# Mutating a minibinder against a DUF1834 family protein

Target, a DUF1834 family protein: MSAAPFDVAPVQERVRTLVPTLRLVAGAADYAAVKSLADFPAPCAYVVLAAEQYTNAPAGHGRPGEQVPVSQDGAVTFGIVVAVRNYREQRGAQVSQELIAVLGAIRGAVVGYVPPGAGTRPCQLSRGRLADYDAGTALWEDVYTTSQSIGVLA

Starting binder, the first parent sequence: GIVYTEEFLEFMAERIRRQFEAIAEELLEEFPGVTEEEIERIIERLVERFRAVIEEQDRLLIPSFEQRQAMREEFERVVARKQ

Co-folded model of the target and the binder:
């Protein structure tokens, strides 16, 4: 059992494999590095760890300076930011159709997927929204939940 | 509400800052009297503000139009103080 943060790499690889029309599937650092909407290599997706929340678990008291076995369950929130571009944005219908198709494929790959690791559960969609639009590029944000267990000496 | 990891918030703050730096370069043509020191102070305040918005509204990003509007308002305020 690991004590590392939830690893989004298996989700990234699953999206990359099952949605091959995406030109890029990457993470938080690559997402943060993009200066403008026009620079996204659309259609693309960014899978980013957003939050973890663990609950206390029963453990021995131990002595000062010791480490005792602990195993904790946590709720995990990750996001998928999706960029889609359409140069012929006259009424928005074509962008909507393309975005809906890409989102449907990504959601089809991720909803119900059980990530590897201890105590993981099927990913569920929490919410989605169109988060930005400029110069024919739309950014959509989907928020997913899953879980994992972490532990030391356990 | 989502309790974001510090790593996520740092990545988002970095992205927000880069967007504001690009916006400031564009706005300087319209507001040539705004100094580099004033821009730096504006960006510092706005990055802090929008980081808080991400946390308060459970967002993964800030729309570019919100950042442009906020920066324009700050530039206008700076110019007004100089007149």
């Amino acid at each position: 059992m690991s004590a590392a943060p939830f690893d989004v790499a298996p989700v990234q690889e699953r999206v990359r494999t099952l949605v091959p029309t995406l030109r890029l599937v990457a993470g938080a650092a690559d997402y943060a590095a993009v200066k403008s909407l026009a620079d996204f290599p659309a259609p693309c997706a960014y899978v980013v760890l957003a939050a973890e929340q663990y609950t206390n678990a029963p453990a021995g008291h131990g002595r000062p300076g010791e480490q005792v076995p602990v195993s904790q369950d946590g709720a995990v929130t990750f996001g998928i930011v999706v960029a889609v571009r359409n140069y012929r944005e006259q009424r928005g219908a074509q962008v909507s159709q393309e975005l809906i198709a890409v989102l449907g494929a990504i959601r089809g790959a991720v909803v119900g997927y059980v990530p590897p690791g201890a105590g993981t559960r099927p990913c569920q969609l929490s919410r989605g929204r169109l988060a930005d639009y400029d110069a024919g590029t739309a950014l959509w944000e989907d928020v997913y939940t899953t879980s994992q267990s972490i532990g030391v000496l356990a | 509400g989502i309790v974001y990891t510090e790593e996520f918030l740092e990545f988002m703050a970095e992205r927000i800052r880069r967007q504001f730096e690009a916006i400031a370069e564009e706005l300087l043509e319209e507001f040539p009297g705004v100094t580099e020191e004033e821009i730096e102070r504006i960006i510092e305040r706005l990055v802090e503000r929008f980081r808080a918005v991400i946390e308060e509204q459970d967002r993964l990003l800030i729309p570019s139009f919100e950042q442009r509007q906020a920066m324009r308002e700050e530039f206008e305020r700076v110019v007004a103080r100089k007149q």

All structures and effects here are computed, not measured, and come from comparing predicted interfaces.

## 1. R15Y

Problem: Would you expect R15Y to help this binder engage the target?

Solution: No, it is predicted to hinder engagement severely. R15, in the binder's first helix, lies against target Y31 and A32 and hydrogen-bonds to the backbone of Y31 and V34. With tyrosine, the binder cannot be placed reliably. A stiff ring probably cannot reach those backbone atoms as flexible arginine does.

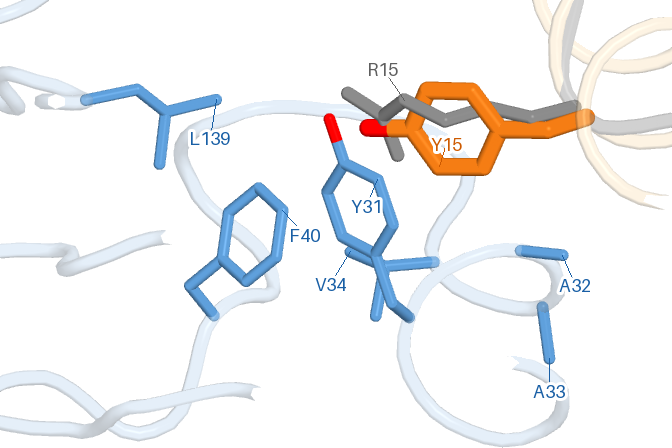
R15Y laid onto the parent's pose near target Y31, A32 and V34, with the old side chain gray, the new one orange and target residues blue. The close-ups each come from a single predicted structure, whose polar contacts are dashed; the description keeps to bonds found in a majority of the models.

## 2. R68Y

Problem: I'm deciding whether to order the R68Y variant. Does it bind better or worse than the parent sequence?

Solution: Worse; predicted binding drops. R68, in the binder's third helix, only grazes target D134, and the variant's placement is uncertain. Losing a positive charge near that aspartate may matter even without close contact.

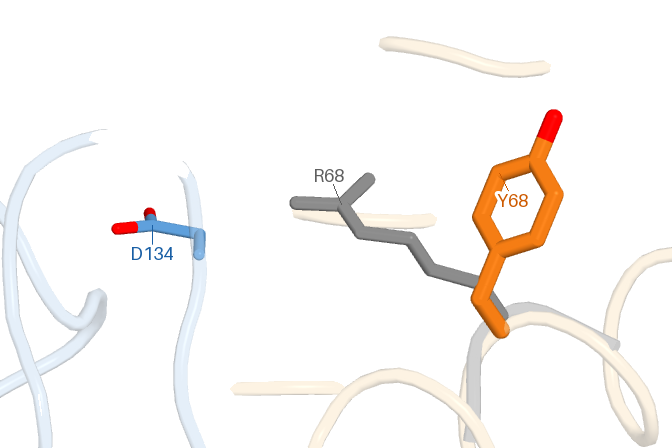
R68Y beside target D134.

## 3. P63I

Problem: Please excuse the basic question, but what does P63I do to affinity?

Solution: It sharply reduces predicted affinity. Binder P63 sits in the loop before the third helix, just brushing target A131 and D132, and the variant yields no dependable complex. With so little contact to lose, proline's value may lie in shaping the loop.

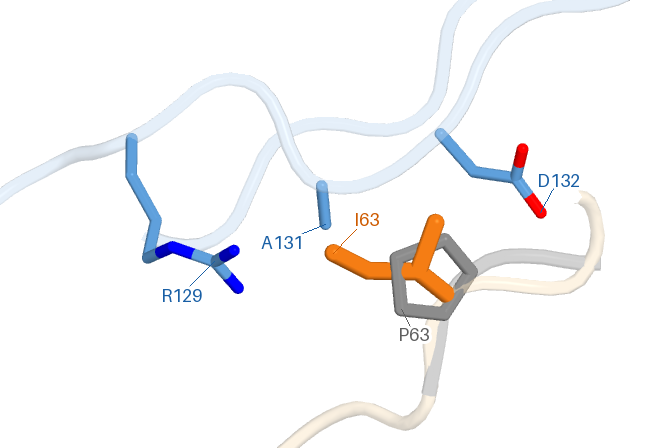
P63I near target R129, A131 and D132.

## 4. F11M

Problem: Does F11M improve complementarity with the target?

Solution: Yes, modelled binding improves. In the binder's first helix, F11 rests against target A28, A29 and A32, whereas M11 meets A28, Y31 and A32. Binder M12 and L61 lose their packing with Y31. Flexible methionine may follow this small-residue helical surface better than a flat ring does. F11M joins the parent sequence.

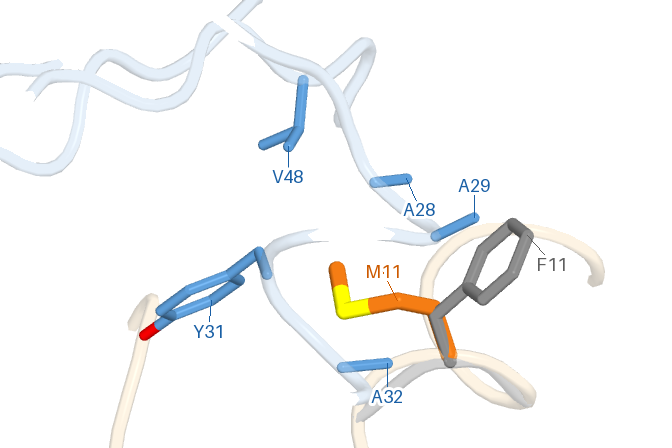
F11M among target A28, A29, Y31 and A32.

## 5. I2L

Problem: Can you estimate whether I2L improves, impairs or maintains binding?

Solution: It likely impairs binding, by the prediction. Near the binder's N-terminus, I2 skims target A51, T77, R127 and V143. Leucine settles more closely against A51 and T77, and binder R18 gains a hydrogen bond to the backbone of target A32. These apparent gains leave the decline unexplained.

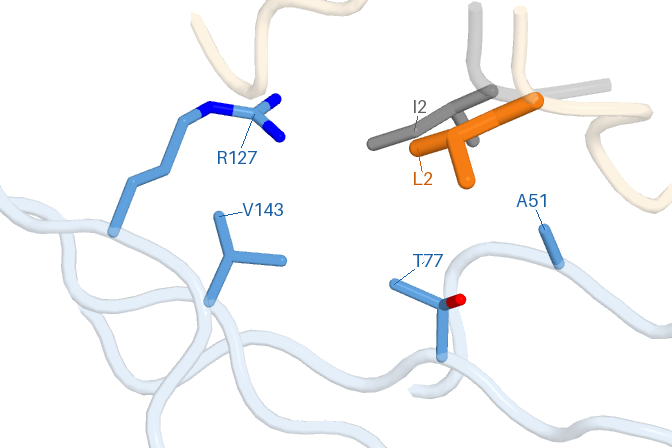
I2L near target A51, T77, R127 and V143.

## 6. F8I

Problem: Relative to the parent sequence, is the F8I variant a tighter or a looser binder?

Solution: Much looser, as modelled. F8, in the binder's first helix, covers target strand residues V48 and A50, while isoleucine meets L49 instead. Binder L60 loses its backbone hydrogen bond to target Y31 and its packing with V81 and V143, although binder I2 and L61 pick up target T77 and Y31, respectively. The phenyl ring seems to seat the wider interface.

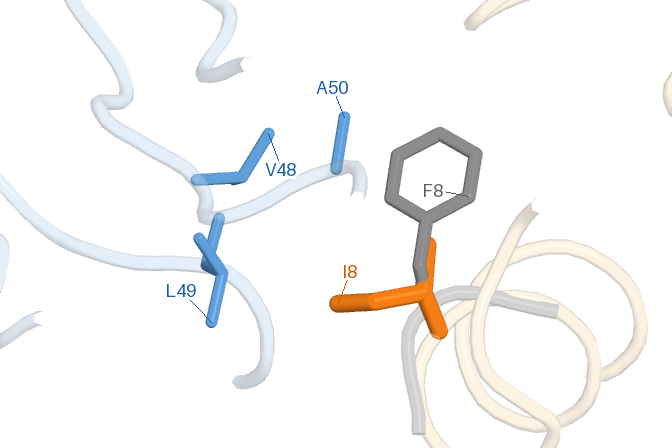
F8I against target V48, L49 and A50.

## 7. R15T

Problem: Would you expect R15T to help this binder engage the target?

Solution: No, modelled engagement suffers greatly. Threonine still touches target Y31 and A32 but loses the hydrogen bonds to the backbone of Y31 and V34. Binder R18 and L60 also shed contacts, while R59 and L61 gain some. With both threonine and tyrosine faring badly, this position appears to need arginine's long reach and hydrogen-bonding tip.

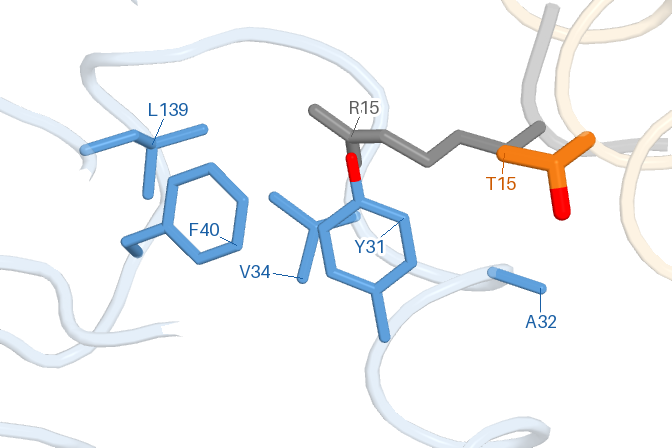
R15T near target Y31, A32 and V34.

## 8. S64F

Problem: I'm considering ordering S64F. Does it bind better or worse than the parent sequence?

Solution: Neither; predicted binding is about the same. S64, in the binder's third helix, hydrogen-bonds to target D132 through both backbone and side chain. Phenylalanine keeps the backbone bond and leans on target K35 and S36. Binder P63 moves against D132, but binder R15 loses its bond to target V34. Gains and losses seem to cancel, and the mutation is not kept.

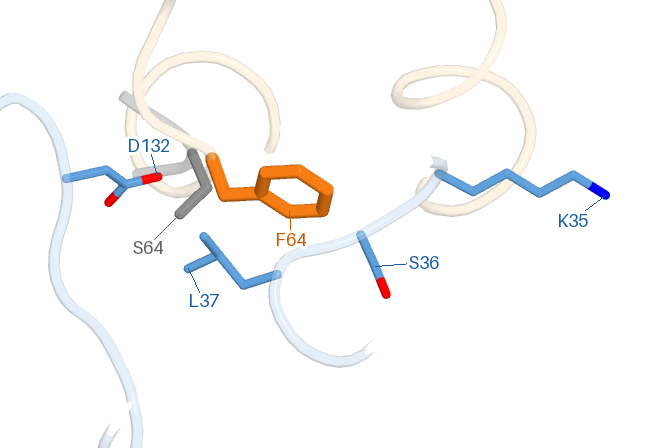
S64F near target K35, S36, L37 and D132.

## 9. E14P

Problem: A basic question: what does E14P do to affinity?

Solution: It greatly reduces computed affinity. Binder E14 hardly meets target A32, yet the variant has no trustworthy binding position. Proline lacks the backbone NH that a helix needs, so it probably distorts the first helix, which carries binder F8, M11 and R15.

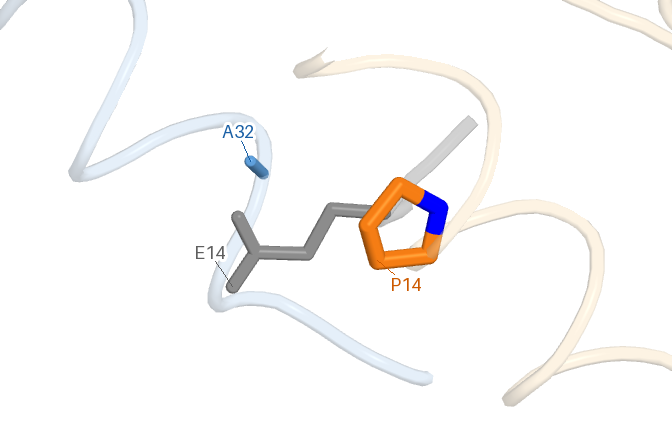
E14P beside target A32.

## 10. S64Q

Problem: Does S64Q improve complementarity with the target?

Solution: Yes, predicted binding improves. Like phenylalanine, glutamine gives up serine's side-chain bond to target D132 and keeps the backbone one. Its amide, however, reaches the backbone of target L37 and forms a new hydrogen bond. Length combined with a polar tip appears to be the advantage. S64Q joins F11M in the parent sequence.

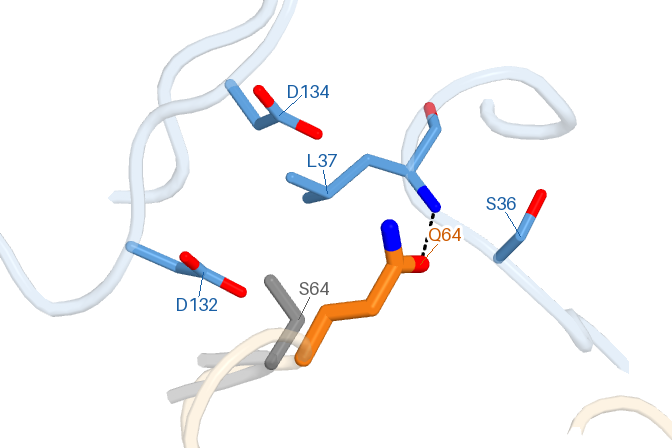
S64Q near target S36, L37 and D132.

## 11. T5L

Problem: What is your estimate: does T5L improve, impair or maintain binding?

Solution: It is predicted to impair binding badly. T5, in the binder's opening loop, pairs backbone to backbone with target A50 and touches A51. Leucine keeps both and adds packing with L49 and A50, while binder L61 gains a backbone bond to target E141. The contacts do not explain the drop, though threonine may better support the local backbone shape.

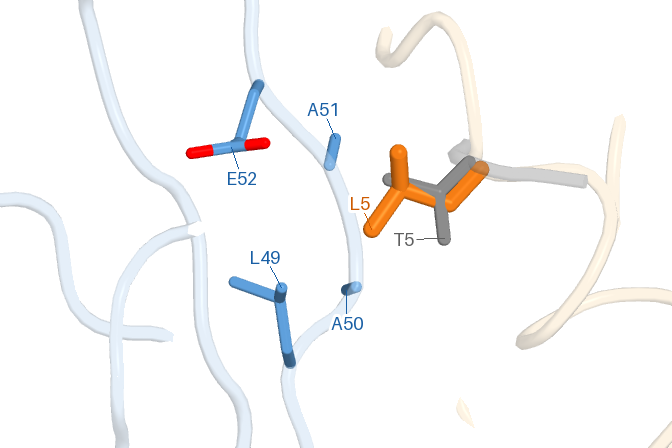
T5L along target L49, A50, A51 and E52.

## 12. L61P

Problem: Is the L61P variant a tighter or a looser binder than the parent sequence?

Solution: Far looser, in the prediction. L61, in the loop between the binder's second and third helices, lies against target strand residues A131 and L139. With proline, no convincing complex emerges. Its ring restricts the backbone and removes an NH, either of which could keep the loop from fitting these strands.

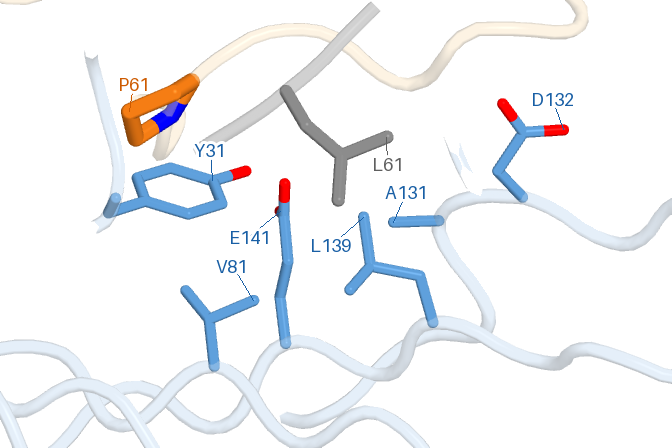
L61P near target A131, L139 and E141.

## 13. M12R

Problem: Would you expect M12R to help this binder engage the target?

Solution: No, it is predicted to be a major hindrance. M12, in the binder's first helix, now makes only glancing contact with target Y31, and the arginine variant cannot be positioned with confidence. A charge may be poorly tolerated here, or methionine may support the binder's own fold.

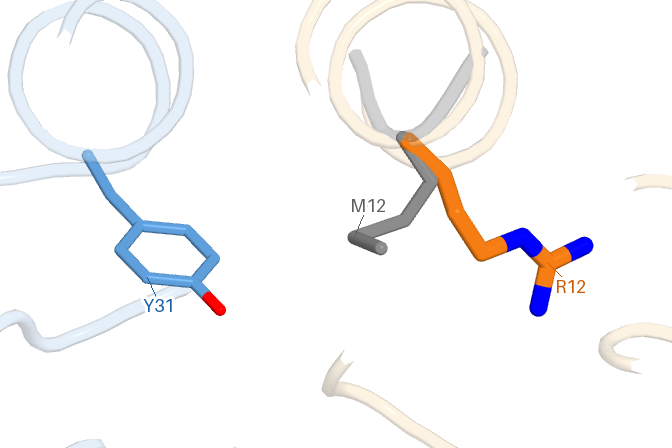
M12R beside target Y31.

## 14. Y4M

Problem: Before I order Y4M, does it bind better or worse than the parent sequence?

Solution: Much worse; predicted binding falls steeply. Y4, in the binder's opening loop, rests on target A50, and methionine leaves the binding arrangement in doubt. Alanine's tiny side chain leaves the strand surface open, and a broad ring may cover it better than a narrow chain.

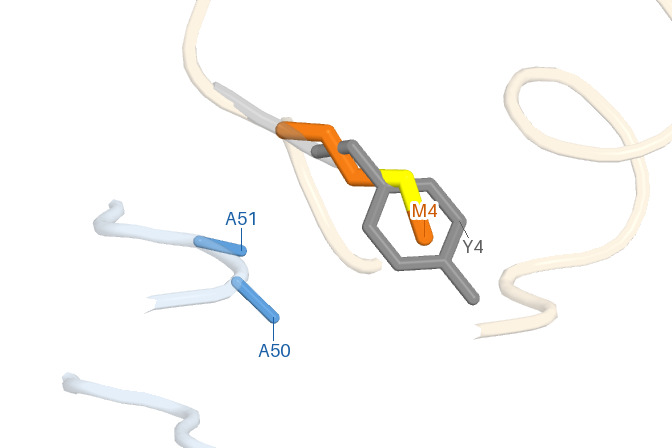
Y4M near target A50 and A51.

## 15. L60V

Problem: Forgive the simple question, but what does L60V do to affinity?

Solution: It reduces modelled affinity drastically. Binder loop residue L60 nestles against target G79, V81 and E141, and its backbone hydrogen-bonds to Y31 and E141. The valine variant finds no reliable placement. Glycine 79 leaves room on the target's sheet, which leucine probably fills and the shorter valine cannot.

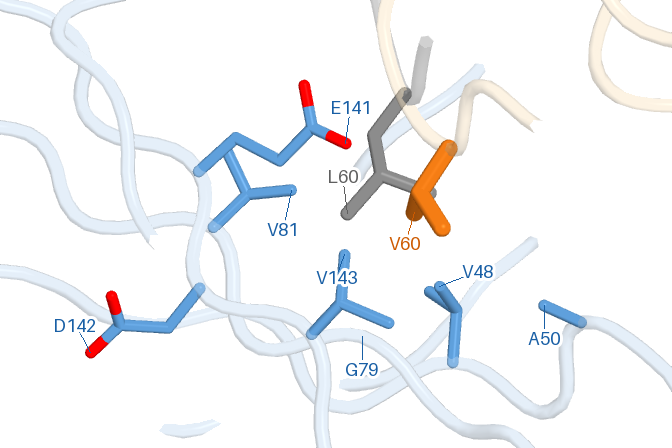
L60V over target G79, V81, E141 and V143.

## 16. R59M

Problem: Does R59M improve complementarity with the target?

Solution: No, computed binding worsens greatly. Binder loop residue R59 lies close to the like charge of target R129. Methionine removes that pairing but only brushes target R127, R129 and E141, while binder L61 gains a backbone bond to R129. Relieving an apparent repulsion does not help, and the contacts give no clear reason.

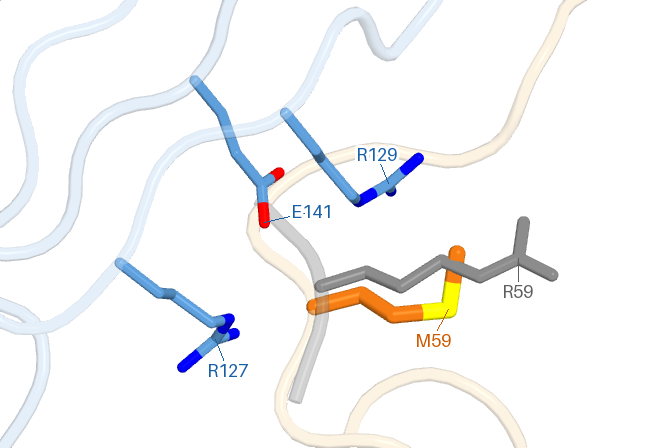
R59M near target R127, R129 and E141.

## 17. F8Y

Problem: Would you estimate that F8Y improves, impairs or maintains binding?

Solution: It likely impairs binding severely, as modelled. Binder F8 sits against target V48 and A50, and adding just a hydroxyl leaves no credible complex. Together with F8I, this suggests a snug, nonpolar site that suits the phenyl shape and has no place for a polar tip.

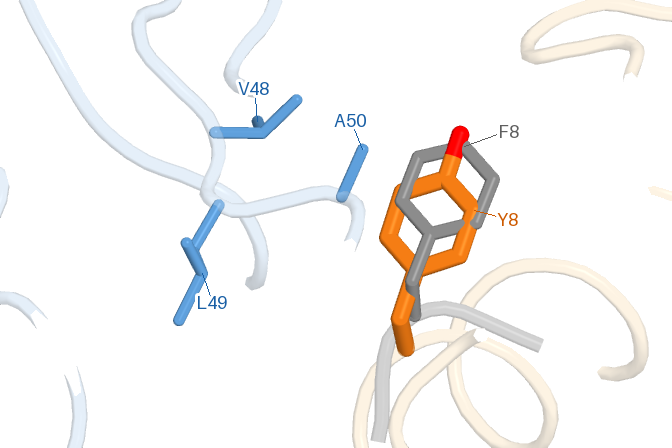
F8Y against target V48, L49 and A50.

## 18. R59Y

Problem: Compared with the parent sequence, is R59Y tighter or looser?

Solution: Far looser, by the prediction. Tyrosine also removes the positive charge next to target R129, but this variant cannot be placed dependably. Since both replacements fare badly, binder R59 may offer something less obvious, such as attraction to nearby target E141 or support for its own loop.

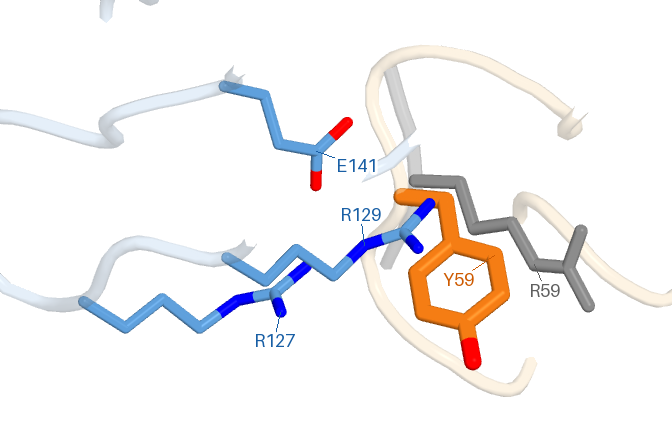
R59Y near target R127, R129 and E141.

## 19. L61A

Problem: Would you expect L61A to help this binder engage the target?

Solution: Yes, it is predicted to help greatly. Alanine gives up leucine's packing with target A131 and L139, and its backbone hydrogen-bonds to target E141. A small side chain may let the loop settle against the sheet while keeping the NH that proline lacks. The same bond appeared with T5L, so it is no guarantee by itself. L61A is carried forward.

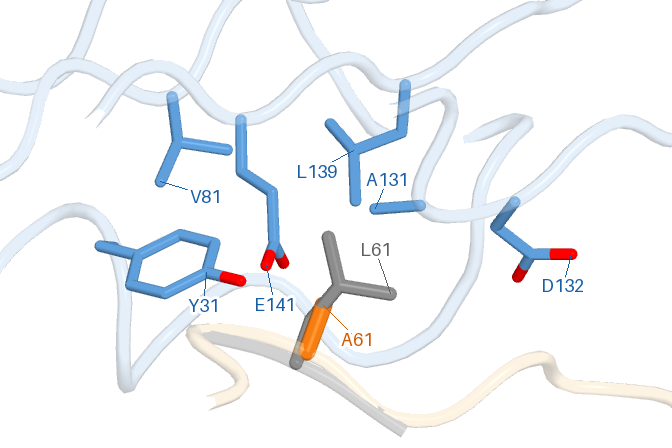
L61A near target A131, L139 and E141.

## What this target wants

The best design is F11M+L61A+S64Q, which has a confidently modelled interface and is predicted to bind far better than the starting binder.

Final sequence: GIVYTEEFLEMMAERIRRQFEAIAEELLEEFPGVTEEEIERIIERLVERFRAVIEEQDRLAIPQFEQRQAMREEFERVVARKQ

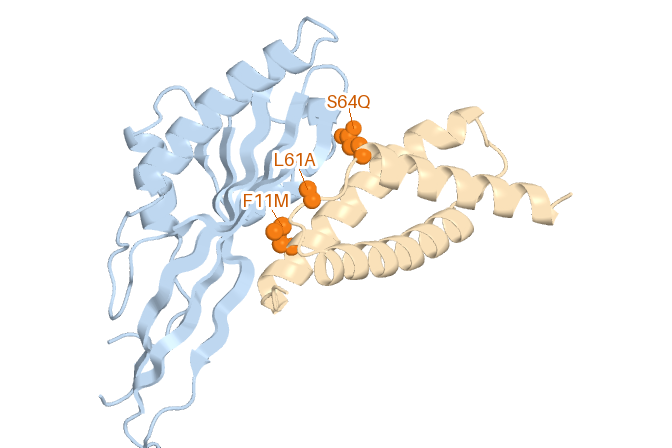
The final complex, with the target pale blue, the binder pale orange and the side chains changed by F11M+L61A+S64Q as orange spheres.

At the target's V48–A51 strand, the predictions favor tyrosine at binder position 4, threonine at 5 and phenylalanine at 8. Against the target's A28–V34 stretch, they favor flexible methionine at binder position 11 and arginine at 15 to reach the backbone.

In the binder's later loop, they favor leucine at 60 to fill the space by target G79 and V81, and small alanine at 61, whose backbone bonds to target E141. Just beyond, glutamine at 64 links target D132 and L37.

The predictions disfavor proline at binder positions 14 and 61, a charge like arginine's at 12, and the replacements tried for I2, P63 and R68, light as their contacts are. They also favor keeping binder R59 despite the like charge beside it. Extra packing alone is a poor guide here: the predicted gains come from a methionine that shifts its contacts and from new hydrogen bonds involving backbone atoms.